# Reading a nanobody interface with ribosomal protein bS6

The starting design is a 118-residue nanobody modelled against bS6, a protein of the small ribosomal subunit. It sits across the target's strands and reaches a neighbouring helix and loops.

Target sequence: MSFYESVFIVRQDVSLNDIDKIVDDFSKIIKDNNGAIVKKEYWGLRALAYKIGNHKKGHYYLLGLDTTPAVKQELERKMKLNENIIRFLTQKVDSISNEPSPILKNQSTENTPVIDVTAN

Starting nanobody: QVQLQESGGGLVQAGGSLRLSCTTSGFTYSIELMSWFRQAPGEEREFVGRIVVGSGSTRYADSVKGRFTISRDNAKNTFYLQMNSLKTEDTAVYYCAALDERSYNRYWGQGTQVTVSS

A model of the two together, with the target as the first chain:
């Protein structure tokens, strides 16, 4: 098993309750295969680095994963099939930080940094 | 209000065994995940292992696999780290950390020293 960080962007027009359901579905894929979700962070509604379709914003979400490459690939396949997911990026990491991500520490600013997620 | 307290650390000779305990209290919701970490002087905190409370699934760092075992006592809200075949490189302060099932906030104990002498 390995650690992964997966950032995905949900369409702006999806409600927070529906985002929670999406996150639960993705988490279930990991948990049902002897994995664990070791971090779960909602980064808020943020501007996209560039316009994707007709969307200028999206809901950014981070999952920290402890799982196998095969299960990670299955999660990515499900993300590709979900019409509410605009973009995602999953990267293998040596460890997952125990502290809240820096982006959460800056949420009080007027100018939220644009986060570029270019993989899928 | 949330409290985690490690105990059971001490001095042990190489090849010996030690069992650490992590007693939990004050959680409003259930614990999702209990992890053990360790930190040697001058080094970063290192993952040792974790148990997913609901499924009982465990995972261990390669450096301790086959030697360390995580378990829990449901009745006492206590988690254990059984450490067997101890080596001098296992010397560190050991921490337990619990993940709240709803907030995903992580709570830490204060740590317990384990020293393995040759």
């Amino acid at each position: 098993m390995s650690f992964y960080e997966s950032v995905f962007i949900v369409r702006q027009d999806v409600s927070l309750n529906d985002i929670d359901k999406i996150v639960d579905d993705f988490s279930k894929i990991i948990k049902d295969n002897n994995g664990a979700i070791v971090k779960k962070e909602y980064w808020g509604l943020r501007a996209l680095a560039y316009k994707i379709g007709n969307h200028k914003k999206g809901h950014y979400y981070l999952l920290g994963l402890d799982t196998t490459p095969a299960v990670k690939q299955e999660l990515e396949r499900k993300m590709k099939l979900n019409e509410n997911i605009i973009r995602f990026l999953t990267q293998k990491v040596d460890s997952i930080s125990n502290e809240p991500s820096p982006i959460l520490k800056n949420q009080s600013t007027e100018n939220t940094p644009v986060i570029d997620v270019t993989a899928n | 209000q949330v409290q985690l307290q490690e105990s059971g650390g001490g001095l042990v000779q190489a090849g010996g065994s030690l069992r650490l305990s992590c007693t939990t209290s004050g959680f409003t919701y259930s614990i999702e995940l209990m992890s053990w970490f360790r930190q040697a002087p001058g080094e970063e905190r290192e993952f040792v292992g974790r148990i997913v409370v609901g499924s009982g699934s465990t995972r261990y760092a390669d450096s301790v696999k086959g030697r360390f075992t995580i378990s829990r006592d449901n009745a006492k809200n206590t988690f254990y780290l059984q450490m067997n075949s101890l080596k001098t490189e296992d010397t560190a302060v050991y921490y337990c950390a619990a993940l709240d099932e709803r907030s995903y906030n992580r709570y830490w104990g204060q740590g317990t020293q384990v020293t393995v002498s040759s």

Numbering runs sequentially along each chain, with no antibody scheme. The nanobody's CDR1 loop meets target Lys31 on the helix, CDR2 covers the region around target Ala36 and Asp66, and CDR3 lies along the strand from Ile37 to Lys40. Framework aromatics rest against target Phe3 and Asn98.

Every structure and effect on binding here comes from computation, not experiment. Each design modifies the best one so far, called the parent.

## Arg59Trp

Can tryptophan replace CDR2's Arg59, which forms a salt bridge with target Asp66, hydrogen-bonds to the Met1 backbone and leans on Phe3? The mutation is predicted to be damaging. No reliable pose emerges, but the broad, rigid ring may fit poorly here.

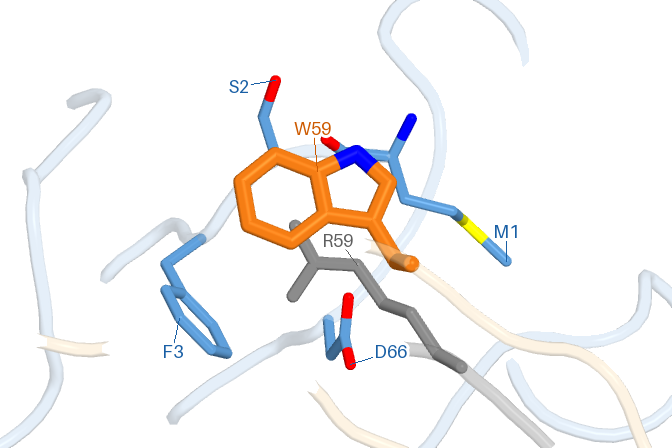
Arg59Trp near target Met1, Phe3 and Asp66, with the old side chain gray, the new one orange and target residues blue. Dashes in these pictures mark polar contacts in a single prediction; only those that persist from model to model count as bonds in the text.

## Val52Tyr

What happens when Val52, a CDR2 residue resting on target Ala36, becomes tyrosine? This too is predicted to be damaging, and the nanobody cannot be placed with confidence. Tyrosine probably needs more room than this spot offers.

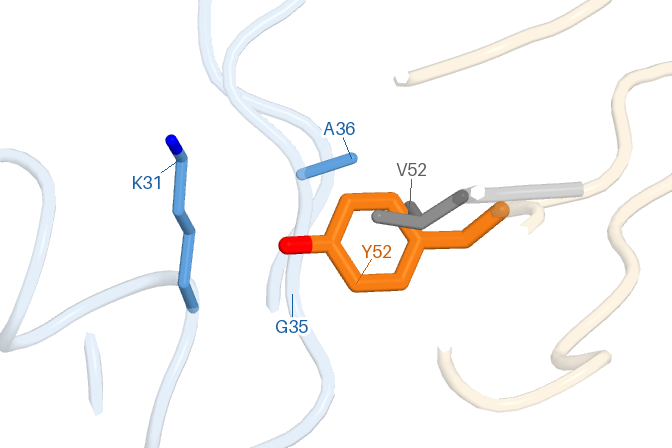
Val52Tyr beside target Lys31, Gly35 and Ala36.

## Leu33Ile/Arg106Trp

Binder Leu33 only grazes target Ala36 to Val38, while Arg106 hydrogen-bonds to the Val38 backbone and touches Asn98. How do isoleucine and tryptophan compare? The pair is predicted to be advantageous, and this design becomes the parent.

Trp106 keeps arginine's contacts, both new side chains press against target Val38, and binder Tyr104 gains a hydrogen bond to the target's Ile37 backbone. Better burial of the nonpolar valine is a plausible reason, though neither mutation can be credited alone.

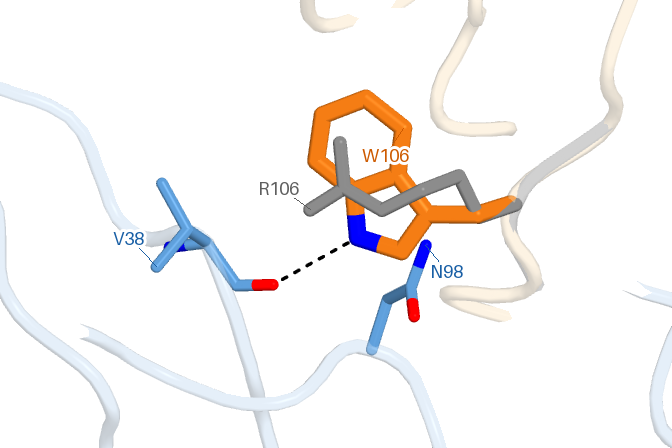
Arg106Trp near target Val38 and Asn98, with the old binder laid onto the new pose.

## Glu32Tyr/Ile33Leu/Ser57Asn

Binder Glu32 makes a salt bridge with target Lys31, Ile33 touches Val38, and Ser57 hydrogen-bonds to the Asn34 backbone. What follows from tyrosine, a return to leucine, and asparagine? The combination is predicted to be strongly advantageous and is carried forward with Trp106.

Tyr32 lies against target Lys31 and hydrogen-bonds to the Ile37 backbone. Leu33 now nestles against target Ala36 and Val38, and Asn57 hydrogen-bonds to Asn34. Tyrosine may suit this site because its ring can cover lysine's hydrocarbon stem while its hydroxyl reaches the strand, but the gain belongs to the whole set.

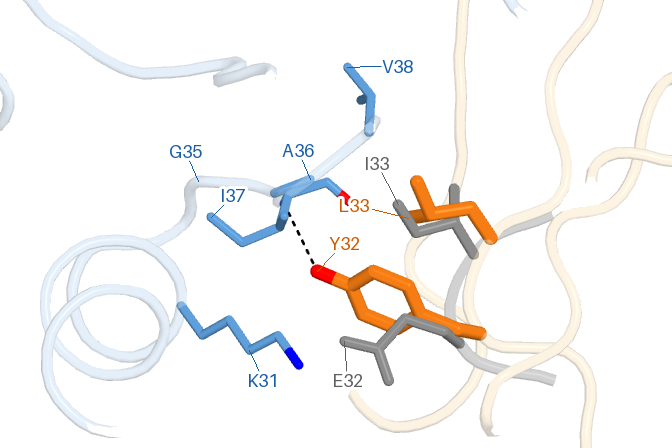
Glu32Tyr and Ile33Leu beside target Lys31 and Gly35 to Val38.

## Tyr32Ile/Trp106Ser

Can smaller residues stand in for binder Tyr32 and Trp106, which bond to the target backbone and cover Lys31, Val38 and Asn98? The exchange is predicted to be severely damaging and leaves no dependable pose. Lost aromatic packing is a likely cause, at either position or both.

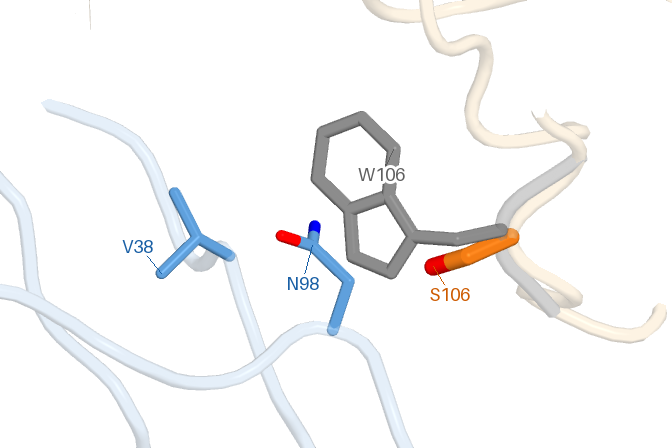
Trp106Ser near target Val38 and Asn98, overlaid on the parent's pose.

## Arg50Ser/Arg59Tyr/Tyr104Asp

Binder Arg50 and Arg59 both pair with target Asp66, and Tyr104 lies over Ile37, Lys39 and Lys40. What if they become serine, tyrosine and aspartate? The result is predicted to be highly damaging, with no trustworthy structure. Removing the positive charges near Asp66 together with a ring on the strand may strip away too much support.

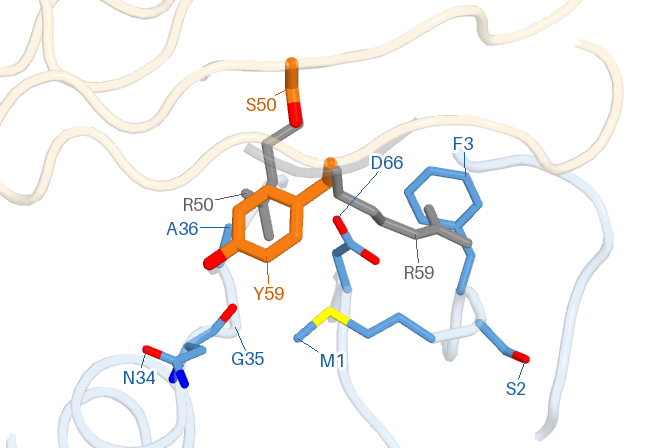
Arg59Tyr and Arg50Ser near target Met1, Phe3, Asn34 and Asp66, overlaid on the parent's pose.

## Arg59Leu/Leu99Tyr

How does the binder fare with leucine for Arg59, beside target Asp66, and tyrosine for Leu99, which touches Val38? Together they are predicted to be strongly damaging, and the binding arrangement is uncertain. Tyrosine might crowd Val38, or leucine might sit poorly beside the charged Asp66; this design cannot separate the two.

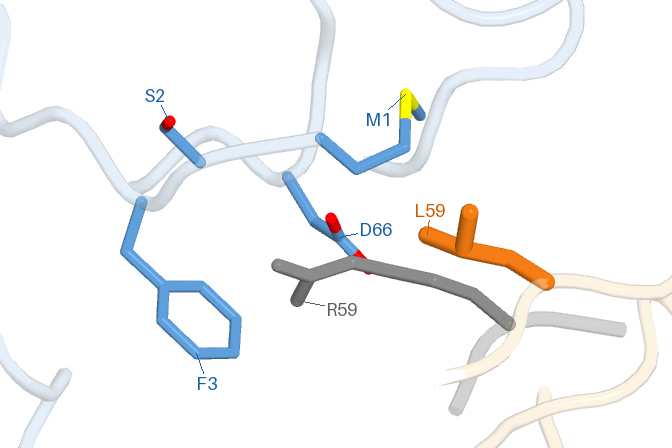
Arg59Leu beside target Met1, Phe3 and Asp66.

## Arg59Asp

What does reversing the charge do at binder Arg59, which contacts target Met1 and Phe3 and pairs with Asp66? The mutation is predicted to be advantageous, giving a new parent.

Asp59 still touches target Met1 and Asp66, but loses the salt bridge, the backbone hydrogen bond and the Phe3 contact. It also brings a negative charge close to Asp66, which remains paired with binder Arg50. These contacts do not explain the gain, although the result shows that arginine is dispensable at position 59 in the model.

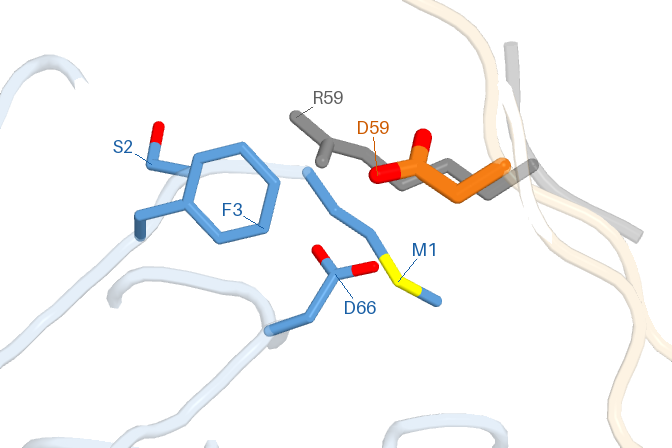
Arg59Asp beside target Met1, Phe3 and Asp66.

## Tyr32Asp

Binder Tyr32 now rests on target Lys31 and Ala36 while bonding to the Ile37 backbone. Could aspartate serve here? It is predicted to be severely damaging, and no convincing pose results. An acid could in principle pair with lysine, but aspartate probably lacks the surface and reach of tyrosine.

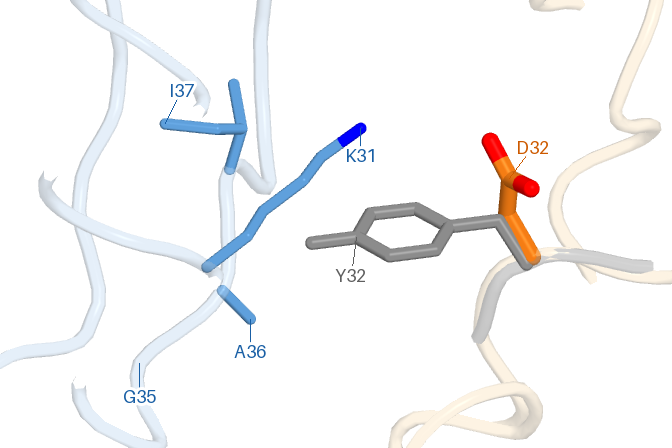
Tyr32Asp near target Lys31, Ala36 and Ile37, overlaid on the parent's pose.

## Leu33Met/Tyr104His

Do methionine and histidine suit the places of binder Leu33, against target Ala36 and Val38, and Tyr104, along Ile37, Lys39 and Lys40? The pair is predicted to be highly damaging, leaving the complex poorly defined. Histidine may fall short of the Ile37 backbone, and flexible methionine may fit less snugly than leucine.

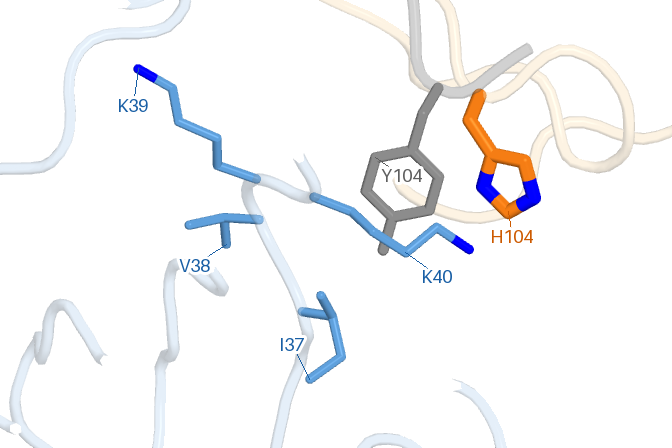
Tyr104His along target Ile37 to Lys40, overlaid on the parent's pose.

## Val52Tyr on the current parent

Binder Val52 now only brushes target Gly35 and Ala36, so how does tyrosine fare in this setting? It is predicted to be strongly damaging, again without a reliable pose. The same direction in two parents suggests that a lightly touching residue need not have free space around it.

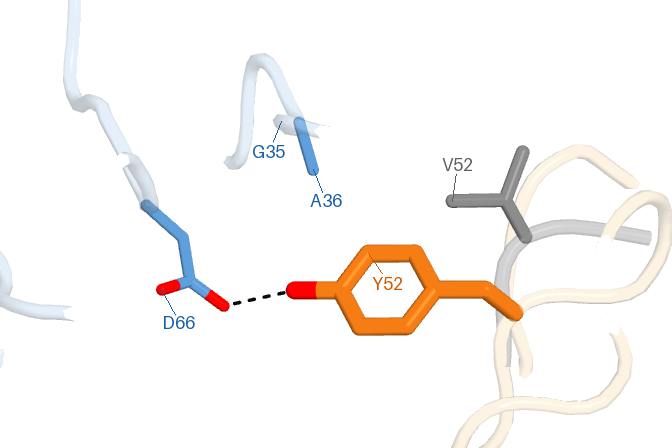
Val52Tyr beside target Gly35, Ala36 and Asp66.

## Tyr32Arg

Can arginine, a long hydrogen-bond donor, take over from binder Tyr32 against target Lys31, Ala36 and Ile37? The swap is predicted to be severely damaging. Its contacts are uncertain, but it removes the ring, as aspartate does, and may add repulsion from Lys31.

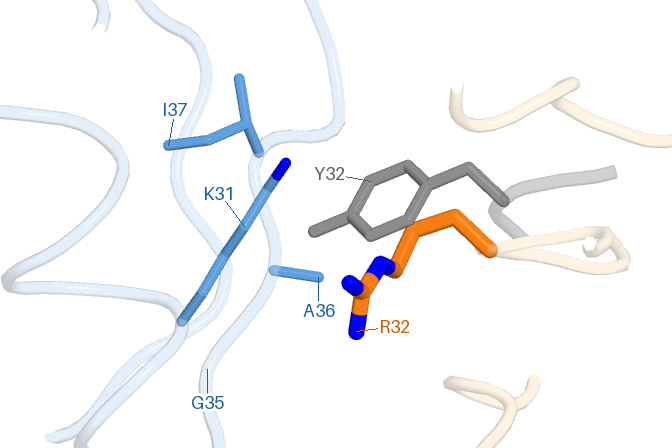
Tyr32Arg beside target Lys31, Ala36 and Ile37.

## Leu99Trp

What if CDR3's Leu99, which sits against target Val38, grows into tryptophan? This is predicted to be highly damaging, and the nanobody finds no clear placement. Tryptophan is also hydrophobic, so size or shape is the likelier problem, consistent with the earlier design containing Leu99Tyr.

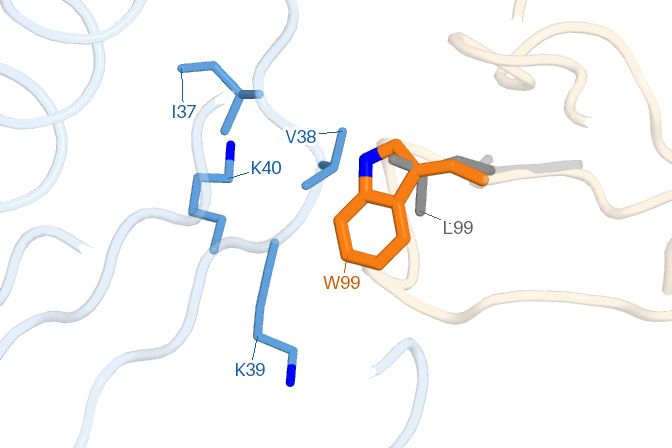
Leu99Trp near target Ile37 to Lys40, overlaid on the parent's pose.

## Arg50Ser/Asp59Met/Tyr104Asp

Binder Arg50 pairs with target Asp66, Asp59 touches Met1 and Asp66, and Tyr104 covers Ile37, Lys39 and Lys40. How do serine, methionine and aspartate perform instead? The trio is predicted to be strongly damaging and yields no credible pose. It shares Arg50Ser/Tyr104Asp with an earlier unfavorable design, which casts suspicion on those mutations without isolating either.

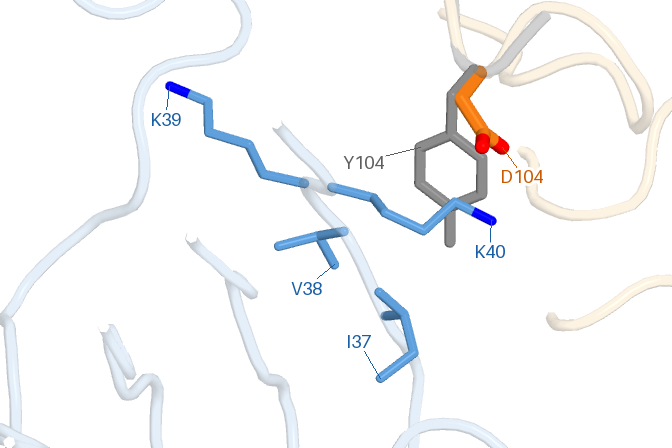
Tyr104Asp along target Ile37 to Lys40, overlaid on the parent's pose.

## Leu33Met/Arg50Lys/Tyr104Gln

Binder Leu33 meets target Ala36 and Val38, Arg50 pairs with Asp66, and Tyr104 bonds to the Ile37 backbone. What comes of methionine, lysine and glutamine in their places? The set is predicted to be severely damaging, with the pose unresolved. Hydrophobicity, charge and hydrogen-bonding ability are respectively retained, so shape probably matters at one or more of these positions.

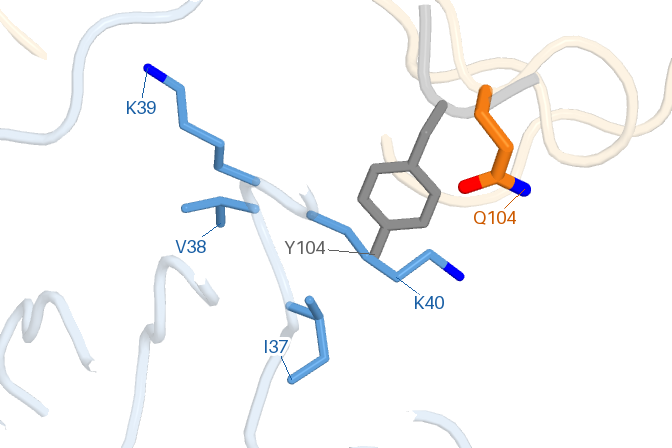
Tyr104Gln along target Ile37 to Lys40, overlaid on the parent's pose.

## Arg50Ser/Tyr104Arg

What happens with serine for binder Arg50, the partner of target Asp66, and arginine for Tyr104, beside target Lys39 and Lys40? The change is predicted to be highly damaging. There is no dependable structure to inspect, but serine cannot keep the salt bridge, and arginine may be repelled by the lysines.

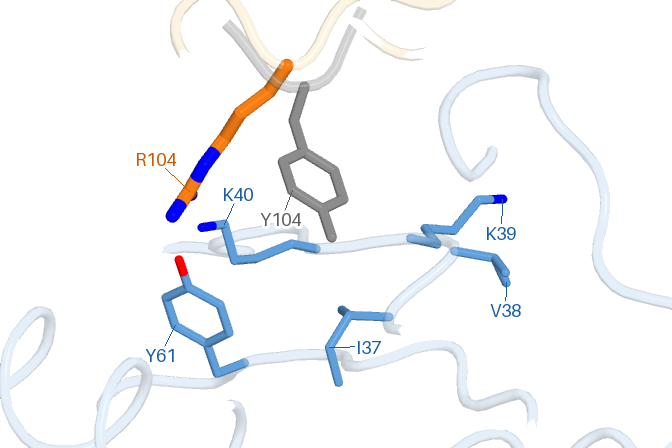
Tyr104Arg near target Ile37 to Lys40 and Tyr61, overlaid on the parent's pose.

## What bS6 wants from a binder

The best design is Glu32Tyr/Ser57Asn/Arg59Asp/Arg106Trp. It has a confidently modelled interface and is predicted to bind far better than the start.

Final sequence: QVQLQESGGGLVQAGGSLRLSCTTSGFTYSIYLMSWFRQAPGEEREFVGRIVVGSGNTDYADSVKGRFTISRDNAKNTFYLQMNSLKTEDTAVYYCAALDERSYNWYWGQGTQVTVSS

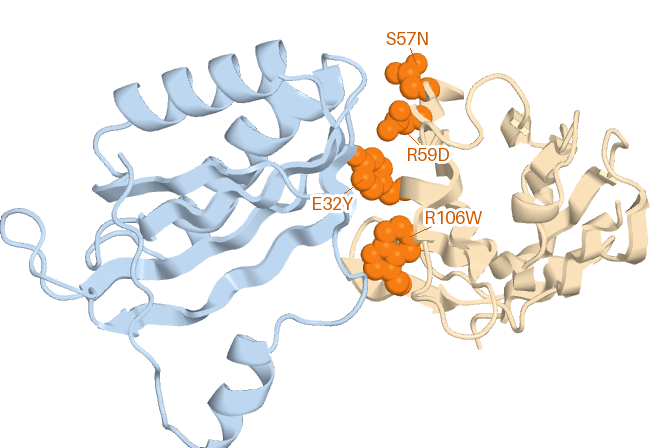
The final complex, with the target pale blue, the binder pale orange and side chains that differ from the start as orange spheres.

The predictions favor a binder that covers the target strand from Ala36 to Lys40 and hydrogen-bonds to its backbone. Aromatic Tyr32, Tyr104 and Trp106 supply those bonds. The evidence is most direct for Tyr32, since the other two are changed only alongside further mutations. Medium-sized nonpolar residues, Leu33 and Leu99, cover target Val38.

Around this core, the favored binder keeps Arg50 opposite target Asp66, polar Asn57 against target Asn34, and aspartate at position 59 despite the nearby like charge. Framework Phe47 and Trp108, never varied, rest on target Phe3 and Asn98.

The predictions argue against bulky aromatics at binder positions 52, 59 and 99, against trading Tyr32 for a charged residue and, more tentatively, against replacing Arg50 or Tyr104. Overall, they favor close fit and backbone hydrogen bonds over simply matching every target charge with its opposite.